Review of a minibinder against a Paracoccaceae head-tail joining protein

The binder covers a surface of the Paracoccaceae head-tail joining protein that runs from the N-terminal helix, through the loop after it, onto neighbouring strands and their connecting loops. The starting design, an 86-residue minibinder, meets this surface with one helix and several strands. All structures and binding effects described here are predicted by computation, and none is measured in a laboratory.

Target sequence: MTAFAAALDALFADAHLARDVVYTAEGGAPSLVRAILRRPDDVTGFGEAHISSQTTRLDLRLAEVANPRPGDRIEIDGDAFLIQGEPVRDRGRLVWTVELCPA

Starting binder sequence: SRRIRVTIPDFDPDPELIQEVFREIFDRAKKLKEERKKKRIVVDIRFKIKDDDGEIYIIELLLVLNSDNTFTPVRLTFEPAEEEEQ

The predicted pose of the binder on its target:
Amino acid sequence: MTAFAAALDALFADAHLARDVVYTAEGGAPSLVRAILRRPDDVTGFGEAHISSQTTRLDLRLAEVANPRPGDRIEIDGDAFLIQGEPVRDRGRLVWTVELCPA
Amino acid sequence: SRRIRVTIPDFDPDPELIQEVFREIFDRAKKLKEERKKKRIVVDIRFKIKDDDGEIYIIELLLVLNSDNTFTPVRLTFEPAEEEEQ
Repeated sequence: MTAFAAALDALFADAHLARDVVYTAEGGAPSLVRAILRRPDDVTGFGEAHISSQTTRLDLRLAEVANPRPGDRIEIDGDAFLIQGEPVRDRGRLVWTVELCPA
Repeated sequence: SRRIRVTIPDFDPDPELIQEVFREIFDRAKKLKEERKKKRIVVDIRFKIKDDDGEIYIIELLLVLNSDNTFTPVRLTFEPAEEEEQ
């Protein structure tokens, strides 16, 4: 395990930053994985001119979810979502970022 | 109320201690929010991790610390930095 992978493991283990979600590939079995749920526009509440549309982003580790696809299912706290659009992989090839829409 | 943006300078933690470092950073952020009597602050954390090949990665976390002391991640970026200087 590289130092970078160890740092990512620590981030995804942190109770303040990450949470358990249930990932289900289409046609596959559900699995419990760690994810970081981001709300990129949360800092816009100060009346600044910001993008009005909100997009929830979810970060997943490749070691837990190797190939997420559009339409795969994510459950967060009992609420169901689907992966929307093509997942984006980081330059280090260790993290996927996906957009979510309600199921 | 106005947000206070707290930037934690770049640091180069020992990988095995990263969880402990984050716990200390989060505790300091909570104390700073209380000390300045703010309801919410923005916390910007950047750190460097050097792997066994000498390649440096910069990880940036942008968080909102809420009034109930929960953290909401806003941004998480991973960038290879420049090569190790000789």

Each design is made from, and compared with, the parent sequence, meaning the best one so far. Target residues are marked as such, and all others belong to the binder.

Design 1. R75K+F78E edits the fourth strand, where R75 grazes target R38 and F78 rests against target F4, L8 and V95. The pair is predicted to destabilize the complex and is dropped. K75 still grazes target R38. E78 leaves the hydrophobic cluster and hydrogen-bonds to the backbone of target R91, close to the like charge of target D90. Lost packing and repulsion probably outweigh that bond and a new salt bridge from R40 to target D41.

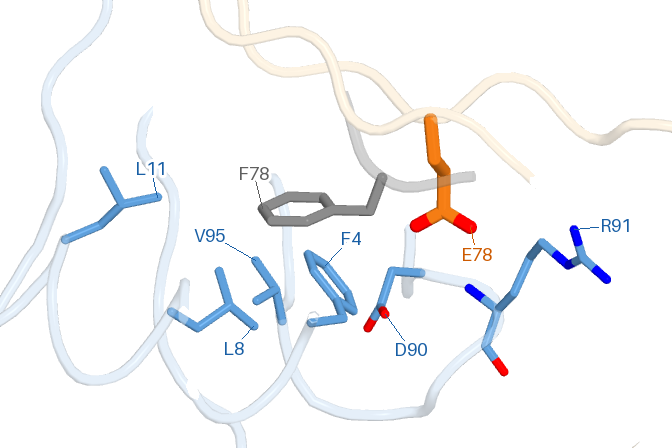
F78E is shown with target F4, L8, D90, R91 and V95, with the old side chain gray, the new one orange and target residues blue. In every panel, a dashed line is a polar contact in that particular model; only those that persist from model to model count as bonds in the text.

Design 2. In R2W+K30Y, the first-strand R2 only brushes target F46, while the helix residue K30 hydrogen-bonds to target H16. Predicted binding is about the same, so the parent sequence stays. W2 finds no lasting contact, and Y30 keeps the hydrogen bond, which suggests that this role does not require a positive charge.

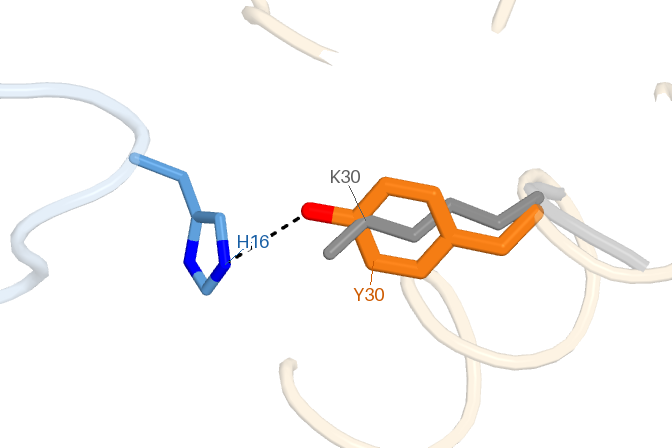
K30Y is shown beside target H16.

Design 3. S1Q+P73R replaces the terminal S1, which has no regular target partner, and the fourth-strand P73, which sits against target L17 and I36 and shares a backbone hydrogen bond with target R39. Predicted binding is much weaker, and the edits are discarded. No reliable bound arrangement emerges. A plausible cause is that a long, charged arginine cannot fit the compact hydrophobic site that proline occupies.

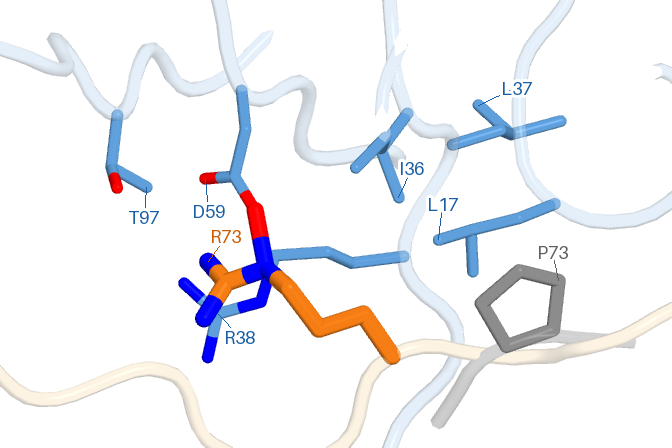
P73R is shown with target L17, I36, R38 and D59.

Design 4. L63E+V64T alters neighbours on the third strand: L63 lies against target L17, and V64 skims target D42 and V43. These edits are predicted to destabilize the complex greatly and are not kept. The binder cannot be placed with confidence. Threonine roughly preserves the shape of valine, so the likelier problem is a carboxylate where leucine covers a hydrophobic target side chain.

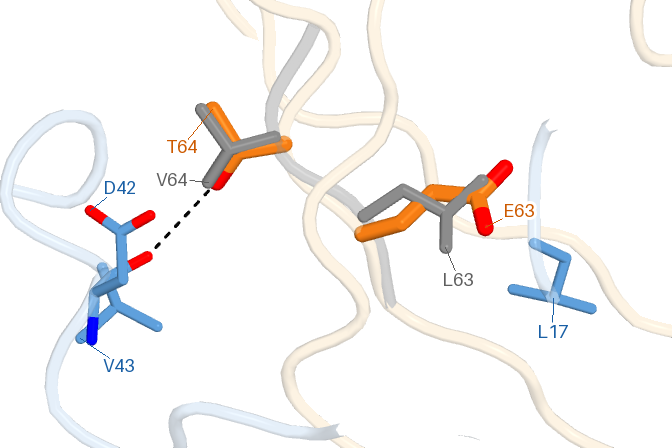
L63E+V64T is shown with target L17, D42 and V43.

Design 5. I18V+V74W shortens a helix residue that touches target A7 and A10, and enlarges a fourth-strand residue that touches target P40 and V43. The parent sequence stays, because predicted binding is weaker. V18 retains only target A10, while W74 lies on target R39 and V43. Thinner packing between the helices or an awkward fit of the bulky indole could each be responsible.

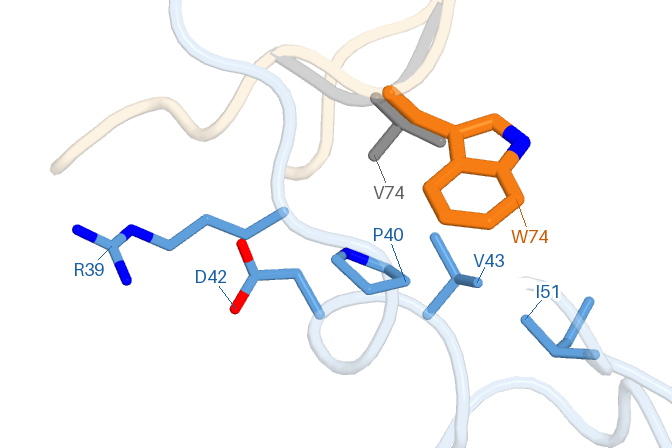
V74W is shown with target R39, P40 and V43.

Design 6. L63R+R75M replaces the leucine that meets target L17 and the arginine at the fringe of target R38. The result is much weaker predicted binding, with no dependable placement of the binder, and both edits are dropped. Together with design 4, this suggests that position 63 tolerates neither charge, although neither design changes it alone.

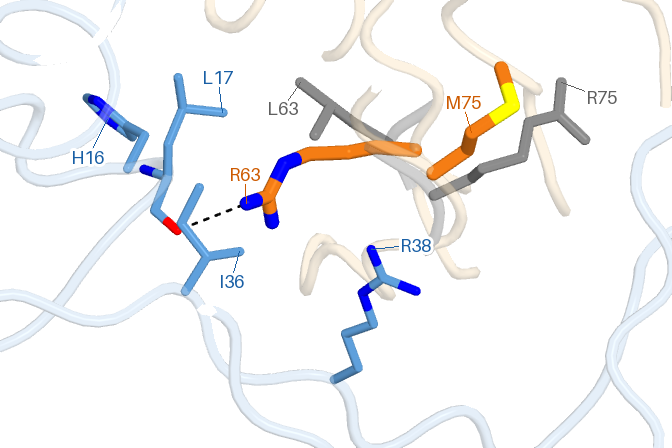
L63R+R75M is shown with target H16, L17, I36 and R38.

Design 7. R3P+F71M edits R3, a first-strand residue with no consistent target contact, and F71, whose ring on the fourth strand meets target H16. The combination is predicted to destabilize the complex and is set aside. P3 makes no lasting contact, M71 still reaches target H16, and F26 loses target D14. Methionine may cover the histidine less well than a flat ring does, or proline, which lacks a backbone NH, may disturb the binder's sheet.

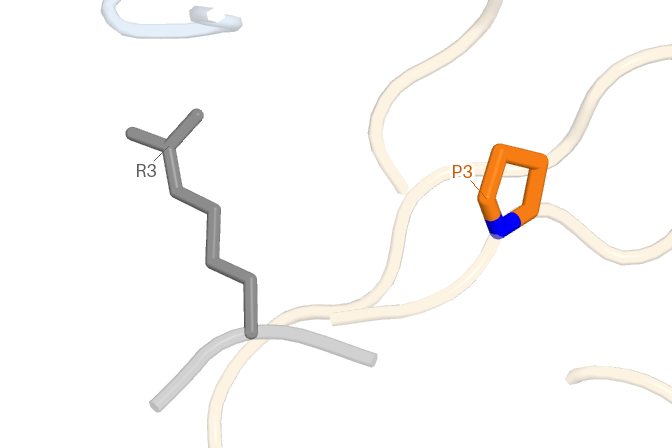
R3P is shown with the old binder laid onto the new pose and no target residue close enough to draw.

Design 8. F22Q+K30G changes two helix residues, F22 against target L11 and K30 hydrogen-bonded to target H16. Predicted binding is far weaker, and neither edit is retained. The bound arrangement is too uncertain to assign contacts. Glutamine probably gives up hydrophobic packing, while glycine removes the hydrogen-bonding side chain and may loosen the helix.

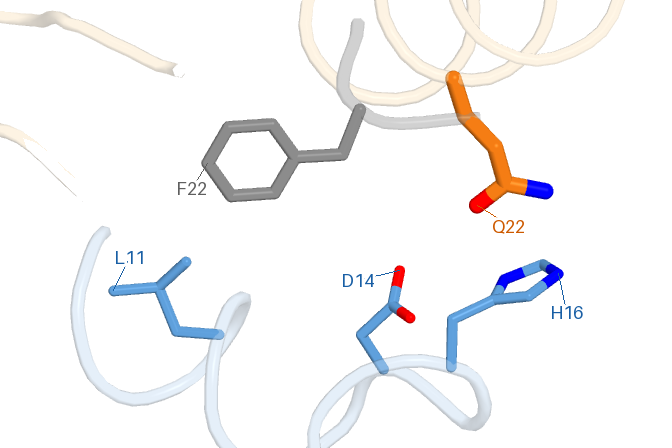
F22Q is shown with target L11, D14 and H16.

Design 9. Q19E+P73A replaces the helix residue Q19, which leans on target A10, and the proline beside target L17 and I36. Weaker binding is predicted, leaving the parent sequence in place. E19 only skims target A10 and A13. A73 keeps the backbone bond to target R39 and touches target R38, but gives up both hydrophobic partners, and F26 also loses target L17. Alanine may be too small to fill this site.

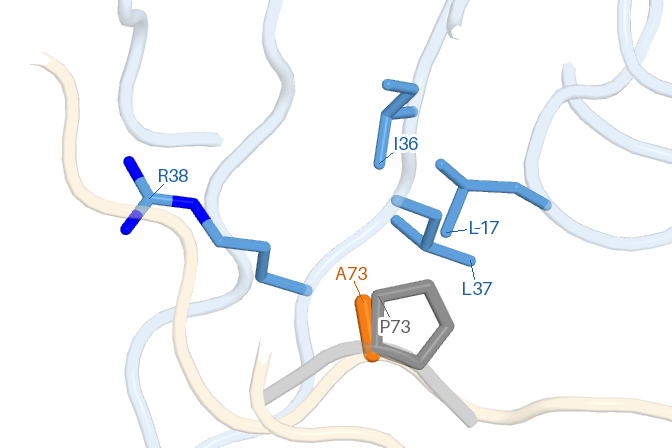
P73A is shown with target L17, I36, L37 and R38.

Design 10. Q19V+P80Q edits the glutamine on target A10 and a fourth-strand proline on target R91. Predicted binding is essentially unchanged, and the edits are not carried forward. Both new side chains make only glancing contacts. Elsewhere, D51 gains a hydrogen bond to the backbone of target A3, while T72 and P73 lose some packing. The original contacts at positions 19 and 80 seem dispensable, though gains and losses may be cancelling.

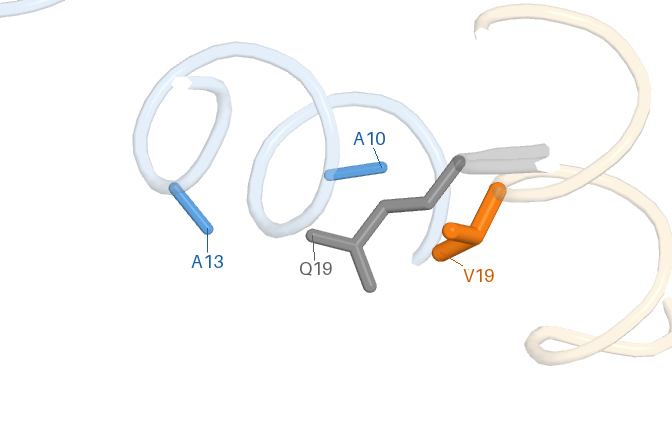
Q19V is shown with target A10 and A13.

Design 11. I18E+K30R replaces the isoleucine facing target A7 and A10 and the lysine bonded to target H16. The pair is predicted to destabilize the complex severely and is discarded. No trustworthy bound structure results. Arginine resembles lysine, and position 30 accepts tyrosine in design 2, so suspicion falls on E18, whose charge would face the nonpolar side of the target helix.

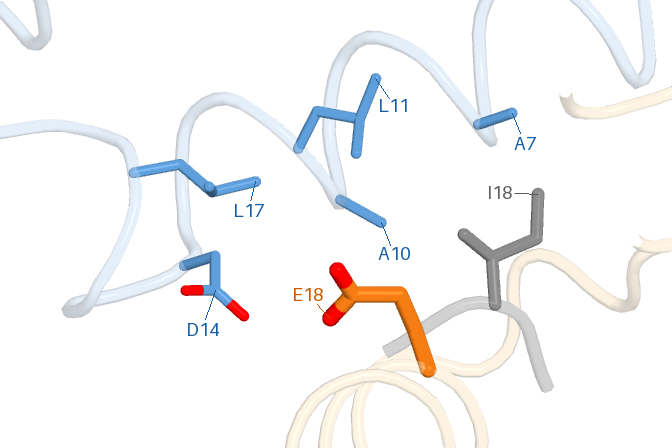
I18E is shown with target A7, A10, L11 and D14.

Design 12. Y57F+F78V changes two aromatics around target F4: Y57 on the third strand, and F78, which also reaches target L8 and V95. Predicted binding is weaker, so neither edit stays. F57 holds its contact, but V78 touches target F4 and D90 and no longer reaches the rest of the cluster. Some contacts form elsewhere, while the backbone bond from P73 to target R39 disappears. Valine is probably too short for position 78.

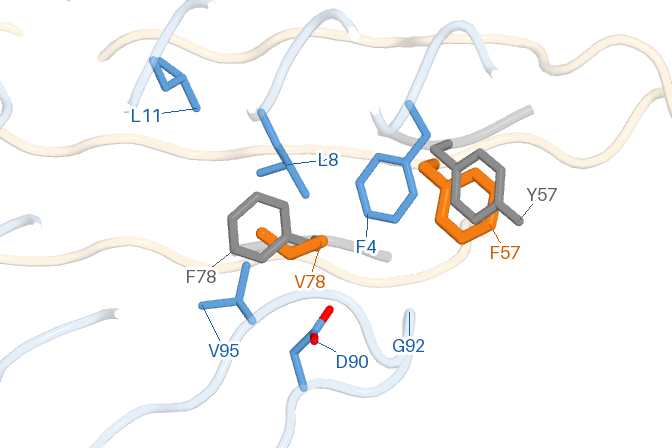
Y57F+F78V is shown with target F4, L8, D90 and V95.

Design 13. F47I+F78L replaces a second-strand ring that grazes target A7 and the ring among target F4, L8 and V95. Little changes in predicted binding, and the parent sequence is retained. I47 has no persistent contact, whereas L78 keeps all three partners. Set beside glutamate and valine, leucine suggests that position 78 needs hydrophobic reach more than aromaticity.

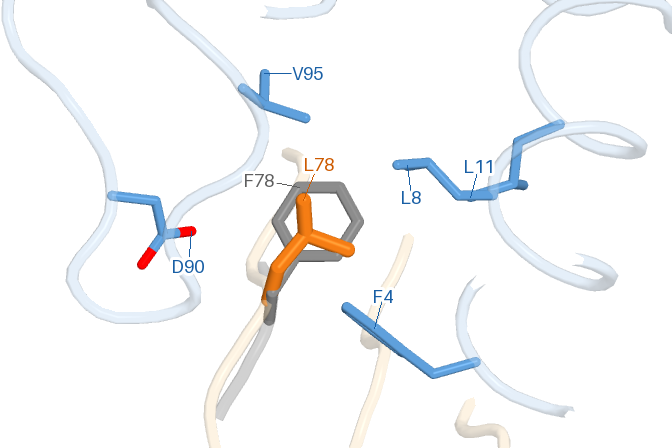
F78L is shown with target F4, L8, L11 and V95.

Design 14. Q19R+F26K edits the helix, where Q19 meets target A10 and F26 spans target D14, H16 and L17. Much weaker binding is predicted, and the pair is dropped. R19 only brushes target A10. K26 forms a salt bridge with target D14 and a hydrogen bond to target H16, but loses target L17, and the backbone bond from P73 to target R39 also goes. The new polar contacts apparently cannot replace the ring's broad nonpolar cover.

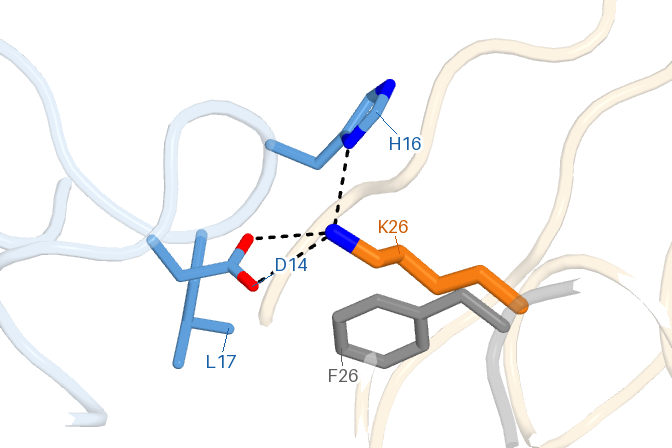
F26K is shown with target D14, H16 and L17.

Design 15. P73V+L76R changes the proline against target L17 and I36, along with a fourth-strand leucine that only skims target L11, I36, R38 and D59. The edits are predicted to stabilize the complex greatly, and this design becomes the parent sequence. V73 keeps both hydrophobic partners and the backbone bond to target R39, and adds target R38. R76 forms salt bridges with target D59 and D90 and hydrogen-bonds to target T97, while lying against the like-charged target R38. D51 also gains hydrogen bonds to the backbone of target A3 and F4. Arginine probably satisfies an acidic site that leucine leaves unused, and valine suits a strand, but their contributions cannot be separated.

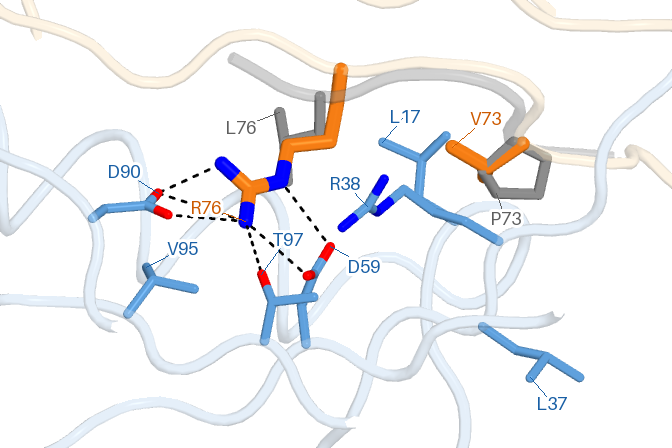
P73V+L76R is shown with target L17, R38, D59, D90 and T97.

Design 16. Q19R+I49F edits Q19, which now only grazes target A10 and A13, and the second-strand I49, which touches target A3, F4 and A7. Predicted binding is stronger, and both edits are kept. R19 remains marginal at target A10, while F49 concentrates on target F4. I59 loses its contact with that target ring, and F26 regains target D14, a contact lost in design 15. Aromatic packing by F49 is a reasonable explanation, although a contribution from R19 cannot be excluded.

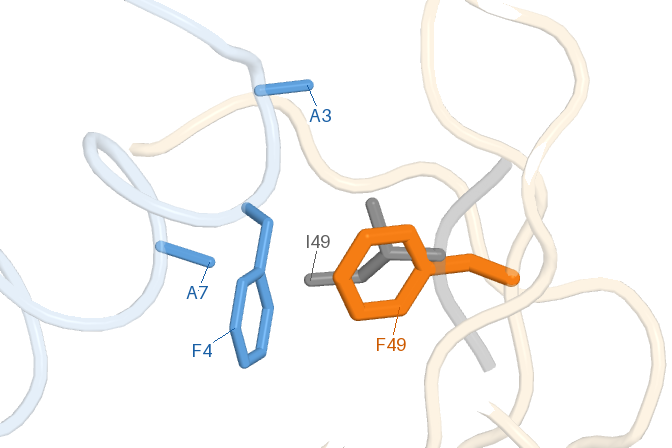
I49F is shown with target A3, F4 and A7.

The best design overall is design 16, which carries Q19R+I49F+P73V+L76R. Its predicted binding is much stronger than that of the starting design, and its interface is modelled with confidence.

Final binder sequence: SRRIRVTIPDFDPDPELIREVFREIFDRAKKLKEERKKKRIVVDIRFKFKDDDGEIYIIELLLVLNSDNTFTVVRRTFEPAEEEEQ

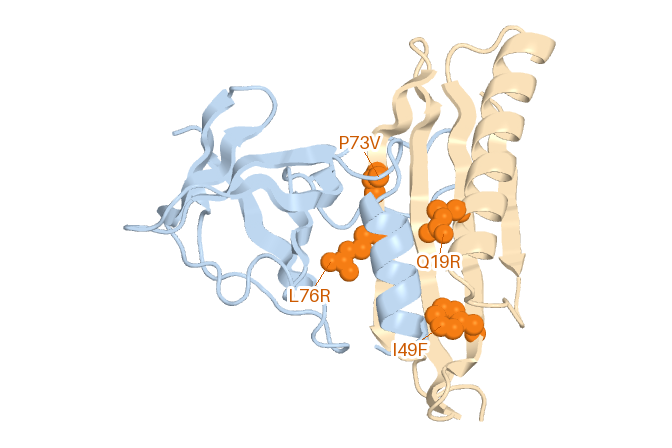
The whole final complex is shown with the target pale blue, the binder pale orange and the side chains that differ from the start as orange spheres.

The predictions favor a binder that gives the target's N-terminal helix and the following loop a broad hydrophobic cover. F49, Y57 and F78 gather around target F4, and I18 and F22 follow target A7, A10 and L11. F26 and F71 meet target H16, while F26, L61 and L63 meet target L17. Position 78 appears to need a large nonpolar side chain, either phenylalanine or leucine. Isoleucine at 18, leucine at 63 and phenylalanine at 22 and 26 are the best-supported choices at those positions.

Along the fourth strand, the favored combination is a compact hydrophobic valine at 73, with its backbone bonded to target R39, and an arginine at 76 that reaches target D59, D90 and T97. Position 30 can hydrogen-bond to target H16 through lysine or tyrosine, and positions 19 and 80 look more peripheral.

Because the edits come in pairs, each preference at a single position is an inference. With that limit, the predictions argue against charge at 18, 26, 63, 73 or 78, a polar residue at 22, and undersized side chains at 73 or 78. Charge looks most useful where it finds complementary partners without displacing established hydrophobic packing.